# Shaping a Minibinder Against the Regulator TfdS

A phenylalanine projects from a helix of TfdS, an HTH-type transcriptional regulator from Lachnospiraceae, with more aromatic rings and several acidic side chains nearby. Our 87-residue minibinder lays its third and fourth helices across this site. All structures here are computed, and every effect on binding is a prediction, not a measurement.

Target sequence: MTLQQLKYVVTVAETGTITNAAKKLYISQPSLTNAIHELEKEMNIVIFQRTNKGIVLSREGEDFLEYARQVLEQAAILEDKYKGQDGGRTQFFLLFRGDFFTFGEKEKYPCERQGNAV

Starting binder: SSAAERFVSLMREVVELLPPEEREKYLRELERFKRARFKSKRERMKAVGKIIEGILMTRAENSPLSLAEMVEEKRRIKREVRRIFSQ

In silico complex, binder last:
């Protein structure tokens, strides 16, 4: 497991598509896909699922992403403390942007109740 | 609702920490949120996330806080918002 793999996962989750994540990361789609599959294989989980509207996080993927963000945050704090550059702050903005959108996604995984949306 | 009012109250406290020239736009956004009707809880929580992101990014850009302090503030707000909307 590498910090780069975690950054890739967070970026895909934020952008919603492999295409847009690869553009933002300045790498090819095959490289990004392979890096994520390698991480999923190592961790024995499926992080992303395809739907008719694109890629969404699996339930395991939401849990994994929570920990992944925390790891990246600690790495950014370490860099900010010793490097004295905007690199730590740039990483903070990346991690922060996606952190709250999952509140909306939790309605997609109701336990068992079939009721009115609220 | 009570959850919406508690969320607005929480975020007003953070808005007061912004430079005065940044406050009014977020206060207006919080008032719009409080009065808004959402077609689902999902849409409401999307709006919640965007409001938090905007306010906390503005604070991070305009504050002498260390990165560690910004991360802790984000984690605190995340916990409080989850508590507010889990009831």
């Amino acid at each position: 497991m590498t910090l780069q793999q975690l950054k890739y996962v967070v970026t895909v989750a934020e952008t919603g598509t492999i295409t847009n994540a690869a553009k933002k990361l300045y790498i090819s789609q095959p490289s990004l896909t392979n890096a994520i599959h390698e991480l999923e294989k190592e961790m024995n989980i499926v992080i992303f699922q395809r739907t008719n509207k694109g890629i969404v996080l699996s339930r395991e993927g939401e849990d994994f992403l929570e920990y992944a963000r925390q790891v990246l945050e600690q790495a950014a704090i370490l860099e900010d403390k010793y490097k004295g550059q905007d690199g730590g702050r740039t990483q903070f903005f990346l991690l922060f942007r996606g952190d709250f959108f999952t509140f909306g996604e939790k309605e997609k995984y109701p336990c068992e109740r079939q009721g009115n949306a609220v | 609702s009570s959850a919406a009012e508690r969320f607005v109250s929480l975020m007003r406290e953070v808005v007061e920490l912004l430079p005065p020239e940044e406050r009014e736009k977020y206060l207006r956004e919080l008032e719009r949120f409080k009065r808004a009707r959402f077609k689902s809880k999902r849409e409401r929580m999307k709006a919640v996330g965007k409001i938090i992101e905007g306010i906390l990014m503005t604070r991070a850009e305009n504050s002498p806080l260390s990165l560690a302090e910004m991360v802790e503030e984000k984690r605190r707000i995340k916990r409080e918002v989850r508590r507010i909307f889990s009831q």

That phenylalanine is the target's Phe96. Mutations are always in the binder, and the partners a binder residue touches are always in the target. Each step is compared with the incumbent, the best design so far.

Step 1. Arg75, which forms a salt bridge from helix 4 to the target's Glu73, is changed to Ile. The variant ranks lower and is set aside. It has no reliable pose, so the loss of the charge pair is only a plausible cause.

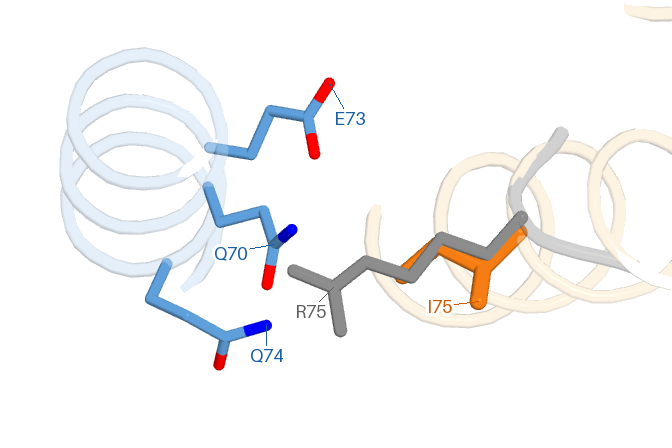
Arg75 to Ile, with the old side chain gray, the new one orange, and target Gln70, Glu73 and Gln74 blue. In every panel, a dashed line is a polar contact in that particular model; only those that persist from model to model count as bonds in the text.

Step 2. Val71 to Gln replaces a helix 4 residue resting against Glu73, Ile77 and Phe92. The mutation is predicted to boost binding and is kept. Gln71 gives up Ile77 but hydrogen-bonds to Glu73 and the Gln70 backbone, suggesting that an amide suits this polar edge of the site.

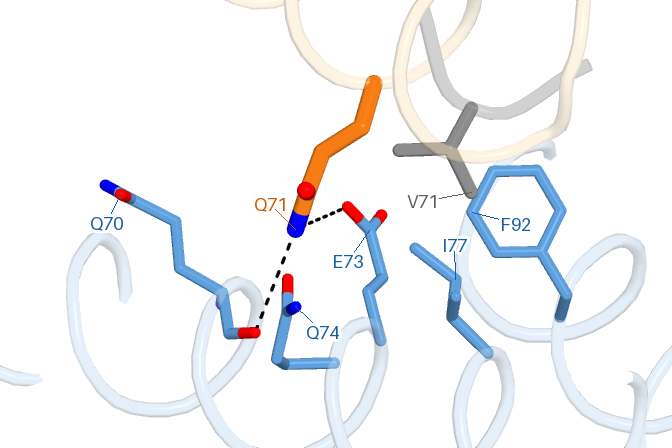
Val71 to Gln, beside target Gln70, Glu73, Ile77 and Phe92.

Step 3. Helix 3 receives Gly49 to Asn and Glu53 to Leu. The glycine grazes Phe100 and Phe103, while the glutamate pairs with Arg97 and touches Phe100. This variant ranks higher and becomes the incumbent. Asn49 hydrogen-bonds to Glu105 and the backbones of Phe100 and Phe103, and Leu53 lies against Phe96, Arg97 and Phe100. The new bonds, the hydrophobic cover or both may be responsible.

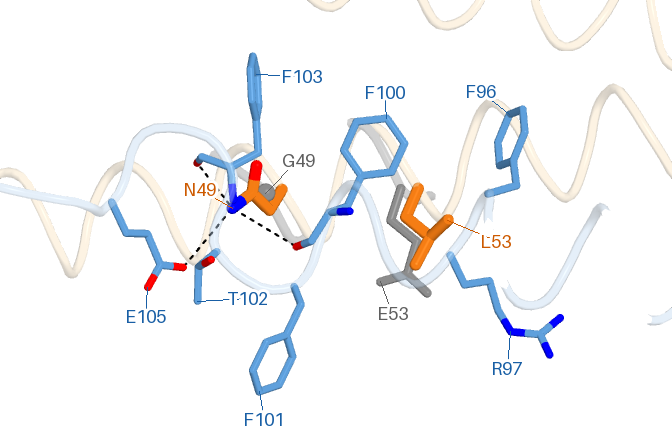
Gly49 to Asn and Glu53 to Leu, near target Phe96, Arg97, Phe100 and Phe103.

Step 4. Arg75 to Ile returns, with the arginine now only brushing Gln70. The design ranks far higher, and the mutation is carried forward. Ile75 packs against Gln70, and the binder's Gln71 and Lys78 gain hydrogen bonds to the target backbone. The contrast with step 1 probably reflects context: Gln71 now engages Glu73, and position 75 has no salt bridge to lose.

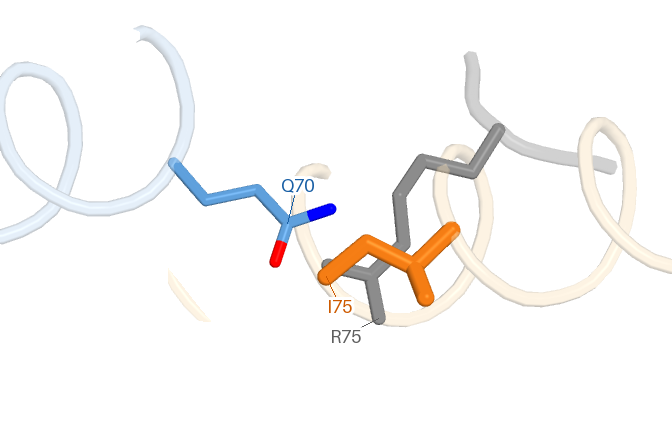
Arg75 to Ile, beside target Gln70.

Step 5. Met57 to Gln alters a helix 3 contact with Phe93 and Phe96. The result is a poorer predicted binder, so methionine stays. Gln57 leaves both rings for Arg97, presumably because its polar tip is a worse partner for aromatic surfaces.

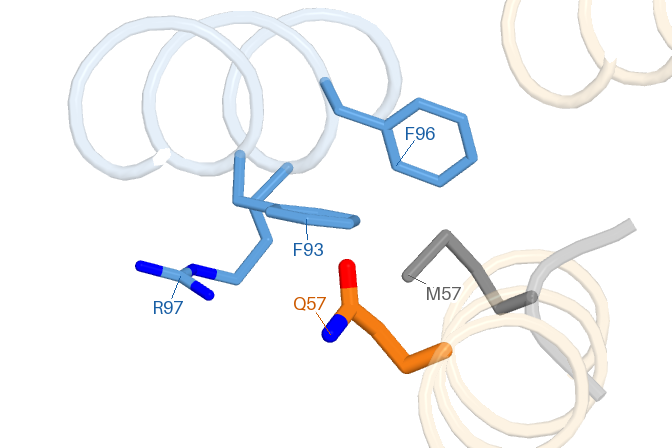
Met57 to Gln, near target Phe93, Phe96 and Arg97.

Step 6. Four mutations arrive together: Asn49 to Leu, Leu53 to Ser, Ala68 to Pro and Lys78 to Asn. Beforehand, Asn49 touches Phe100, Leu53 covers Phe96, Arg97 and Phe100, Ala68 skims Ile77, and Lys78 pairs with Asp99. The variant ranks far lower and is discarded. In a shifted pose, Leu49 meets Phe103, Pro68 meets Ile77, Ser53 retains only Phe100, and Asn78 hydrogen-bonds to Asp99. Reduced packing and the missing salt bridge may both contribute.

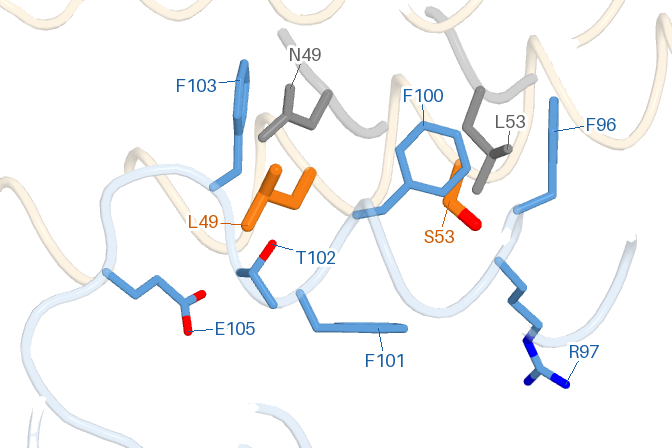
Leu53 to Ser and Asn49 to Leu, near target Phe96, Phe100 and Phe103.

Step 7. Lys34 to Glu, Lys50 to Arg and Pro64 to Ser accompany Lys78 to Arg. Of the old residues, only Lys78 has steady partners, Asp99 and Phe100. The combination is a better predicted binder, and all four are adopted. Arg78 still touches both but forms its salt bridge with Glu66, while the other three make no lasting contact. Arginine's reach is a likely explanation, though this step does not isolate it.

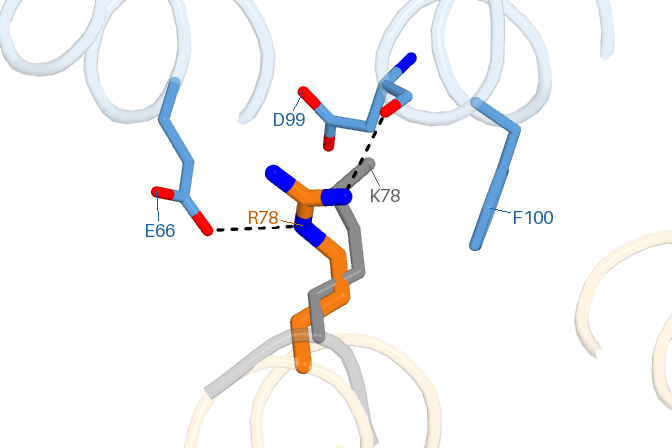
Lys78 to Arg, among target Glu66, Asp99 and Phe100.

Step 8. Met70 to Trp enlarges a helix 4 residue nestled against Phe92 and Phe96. This is predicted to diminish binding greatly, and the incumbent stands. Trp70 contacts Phe92 and Phe93, the pose moves, and the binder's Leu53 also loses Phe96. The rigid indole seems too bulky for a space that flexible methionine fits.

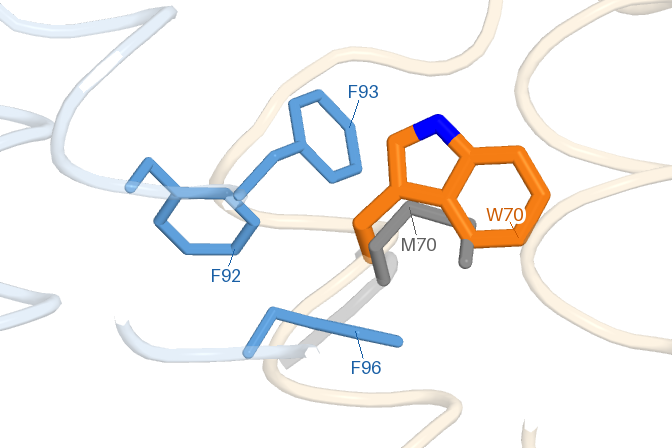
Met70 to Trp, beside target Phe92, Phe93 and Phe96.

Step 9. Arg50, on helix 3 and without a steady partner, reverts to Lys. The ranking is essentially unchanged, and arginine remains. Lysine finds no partner either, so this position probably contributed little in step 7.

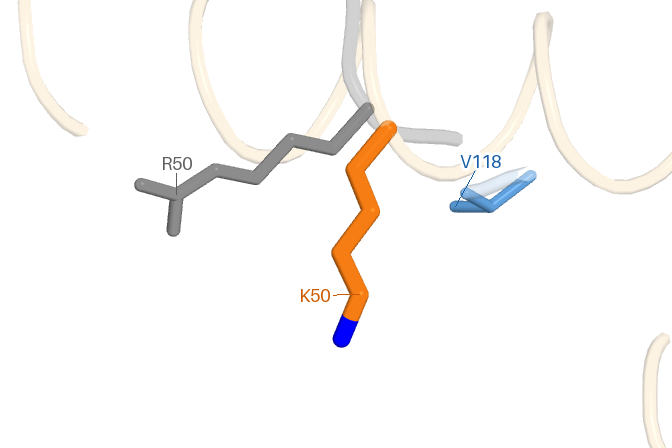
Arg50 to Lys, with target Val118.

Step 10. Glu61 to Asp shortens a helix 3 residue in marginal contact with Arg113. Predicted binding holds about level, and the mutation is not kept. Asp61 does form a salt bridge with Arg113, showing that a new charge pair need not bring a gain.

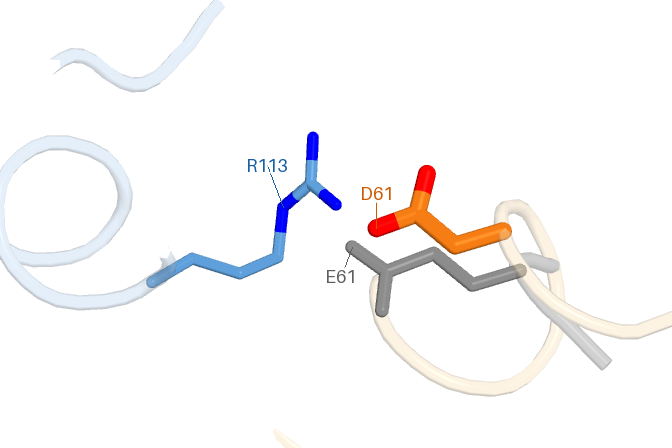
Glu61 to Asp, beside target Arg113.

Step 11. Lys25 to Arg and Glu29 to Met, outside the interface on helix 2, join Leu67 to Gly and Lys74 to Glu on helix 4. Leu67 touches Ile77, Asp80, Arg89, Phe92 and Phe93; Lys74 bridges Glu73 and Asp99 while lying against Phe96 and Phe100. A far poorer predicted binder results and is dropped. No dependable pose emerges, but stripping away the leucine and placing an acid between two acids are both plausible causes.

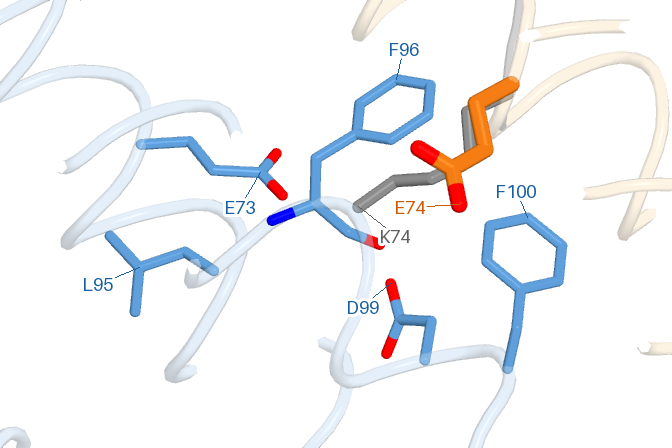
Lys74 to Glu, overlaid on the earlier pose near target Glu73, Phe96 and Asp99.

Step 12. Arg78 to Asn changes the residue that pairs with Glu66 and contacts Asp99 and Phe100. It ranks lower, so arginine is retained. Asn78 scarcely reaches Asp99 and Phe100 and has no salt bridge, which suggests that length and positive charge matter here.

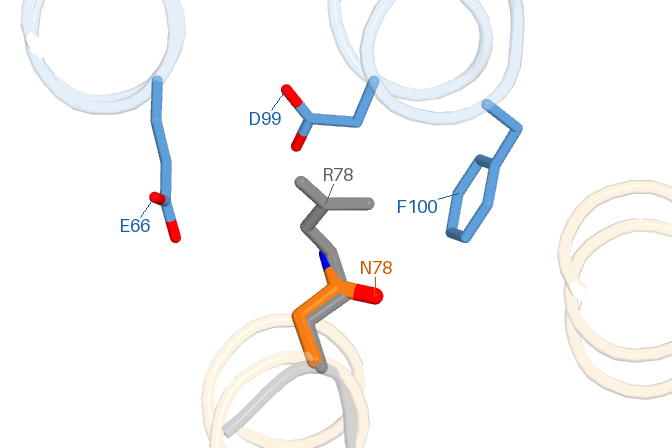
Arg78 to Asn, among target Glu66, Asp99 and Phe100.

Step 13. Helix 3 takes Lys46 to Gly, Leu53 to Phe, Leu56 to Ala and Ala60 to Gly. In the incumbent, Lys46 grazes Thr102, Leu53 spans Phe96, Arg97, Phe100 and Phe101, Leu56 meets Phe96, and Ala60 meets Phe93. The set is predicted to diminish binding sharply and is rejected. Phe53 and Ala56 keep the same partners, but the glycines have none, the pose shifts, and the binder's Arg78 trades Glu66 for Asp99. Altered packing or a helix loosened by glycine could explain the decline.

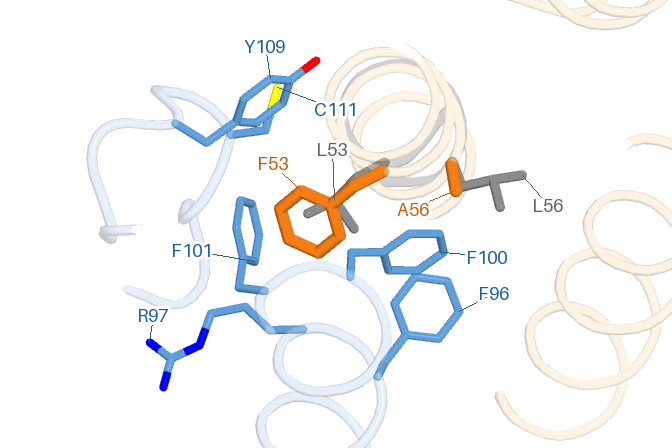
Leu53 to Phe and Leu56 to Ala, near target Phe96, Arg97, Phe100 and Phe101.

Step 14. Ile52 to Val trims a helix 3 contact with Phe100. The two designs rank about equally, leaving the incumbent in place. Valine still reaches the ring, so the extra carbon appears dispensable.

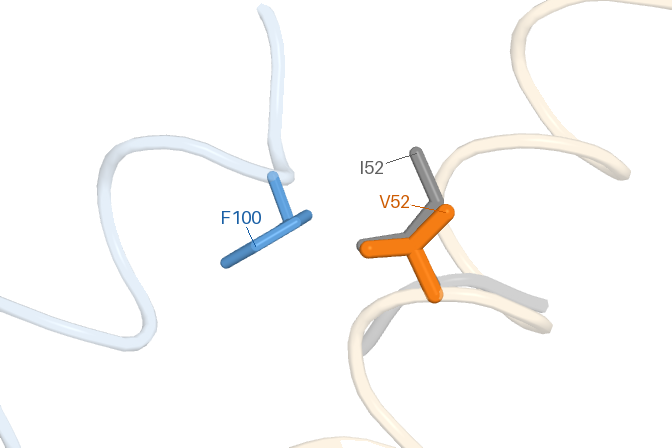
Ile52 to Val, beside target Phe100.

Step 15. Leu53 to Glu, Gln71 to Val and Arg78 to Lys restore starting residues, alongside Lys74 to Met. Leu53 covers the aromatic patch, while the other three make polar contacts that include Glu66, Glu73 and Asp99. The variant ranks far lower and is not pursued. It cannot be placed confidently on the target. Losing the salt bridges of Lys74 may matter, as may recreating the binder's Val71 and Ile75 pairing from step 1.

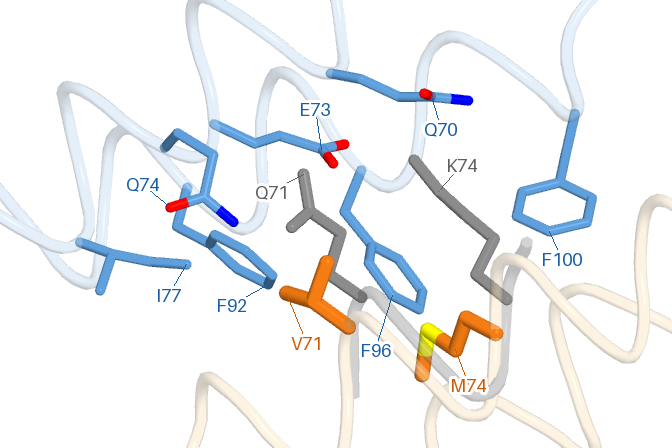
Gln71 to Val and Lys74 to Met, overlaid on the earlier pose near target Glu73, Phe92 and Phe96.

Step 16. Leu53 to Glu is paired with Lys74 to Tyr. Both old residues touch Phe96 and Phe100, and the lysine also links Glu73 and Asp99. Predicted binding is greatly diminished, and neither mutation survives. With no trustworthy pose, we can only infer a cost from lost hydrophobic cover, lost charge pairing or crowding.

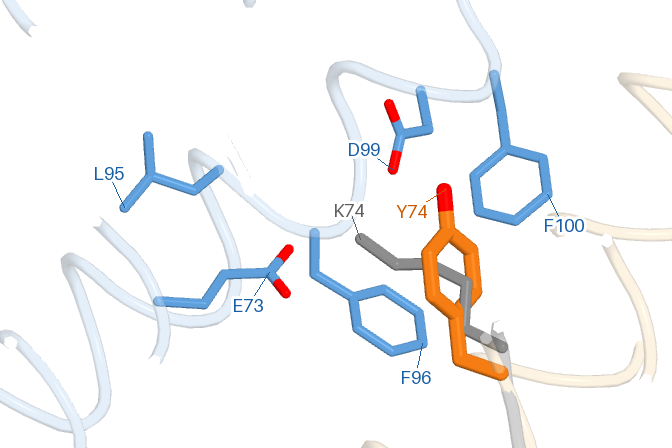
Lys74 to Tyr, overlaid on the earlier pose near target Glu73, Phe96 and Asp99.

Step 17. Glu29 to Leu changes a helix 2 residue with no regular target contact. The ranking hardly moves, and glutamate stays. Leucine likewise remains clear of the target, and a new salt bridge from the binder's Arg50 to Glu105 brings no evident benefit.

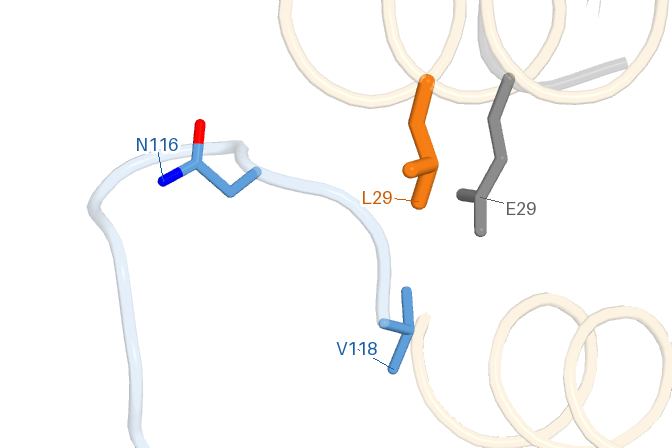
Glu29 to Leu, with target Asn116 and Val118.

Step 18. Leu53 to Phe and Arg78 to Tyr replace residues that both touch Phe100, the leucine also reaching Phe96 and the arginine Glu66 and Asp99. This much poorer predicted binder does not displace the incumbent. Its pose is uncertain, so contacts cannot explain the result, although added bulk and lost charge are reasonable suspects.

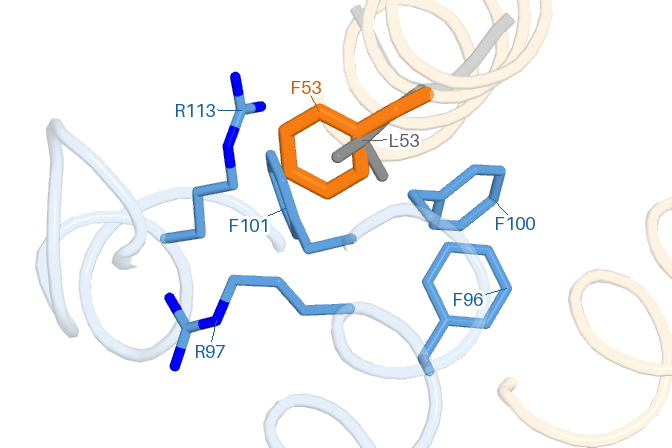
Leu53 to Phe, near target Phe96, Arg97, Phe100 and Phe101.

The best design is therefore the one from step 7, which ranks far higher than the start. It carries Gly49 to Asn, Glu53 to Leu, Val71 to Gln, Arg75 to Ile and Lys78 to Arg at the interface, plus Lys34 to Glu, Lys50 to Arg and Pro64 to Ser.

Final binder: SSAAERFVSLMREVVELLPPEEREKYLRELERFERARFKSKRERMKAVNRIILGILMTRAENSSLSLAEMQEEKIRIRREVRRIFSQ

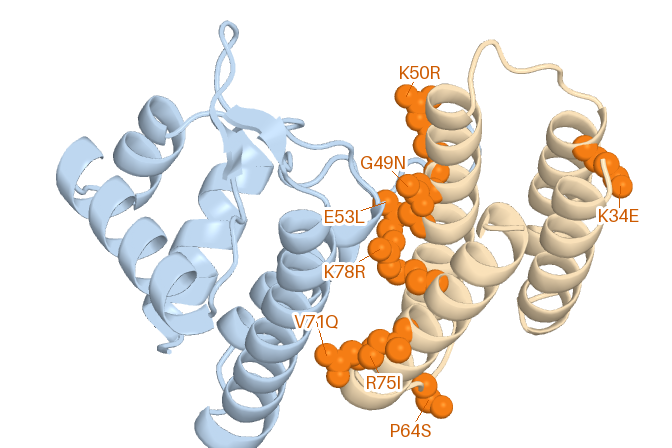
The final complex, with the target pale blue, the binder pale orange, and side chains that differ from the start as orange spheres.

The predictions favor a binder that covers the target's Phe92, Phe93, Phe96 and Phe100 with nonaromatic, hydrophobic side chains: Ile or Val at 52, Leu at 53, 56 and 67, Met at 57 and 70, and Ala at 60. Beside this patch, they favor long, positive side chains, Lys74, Arg78 and Arg82, facing the target's acidic Glu66, Glu73 and Asp99. The binder's Gln71 supplies hydrogen bonds at the polar edge, and Ile75 helps in the design that already has Gln71, Asn49 and Leu53, though not in the starting one.

Single mutations argue against polar Gln at 57, bulky Trp at 70 and short, neutral Asn at 78. Replacing Leu53 or Lys74, or putting glycine into the contact helices, also looks unfavorable, although that evidence comes only from combined mutations.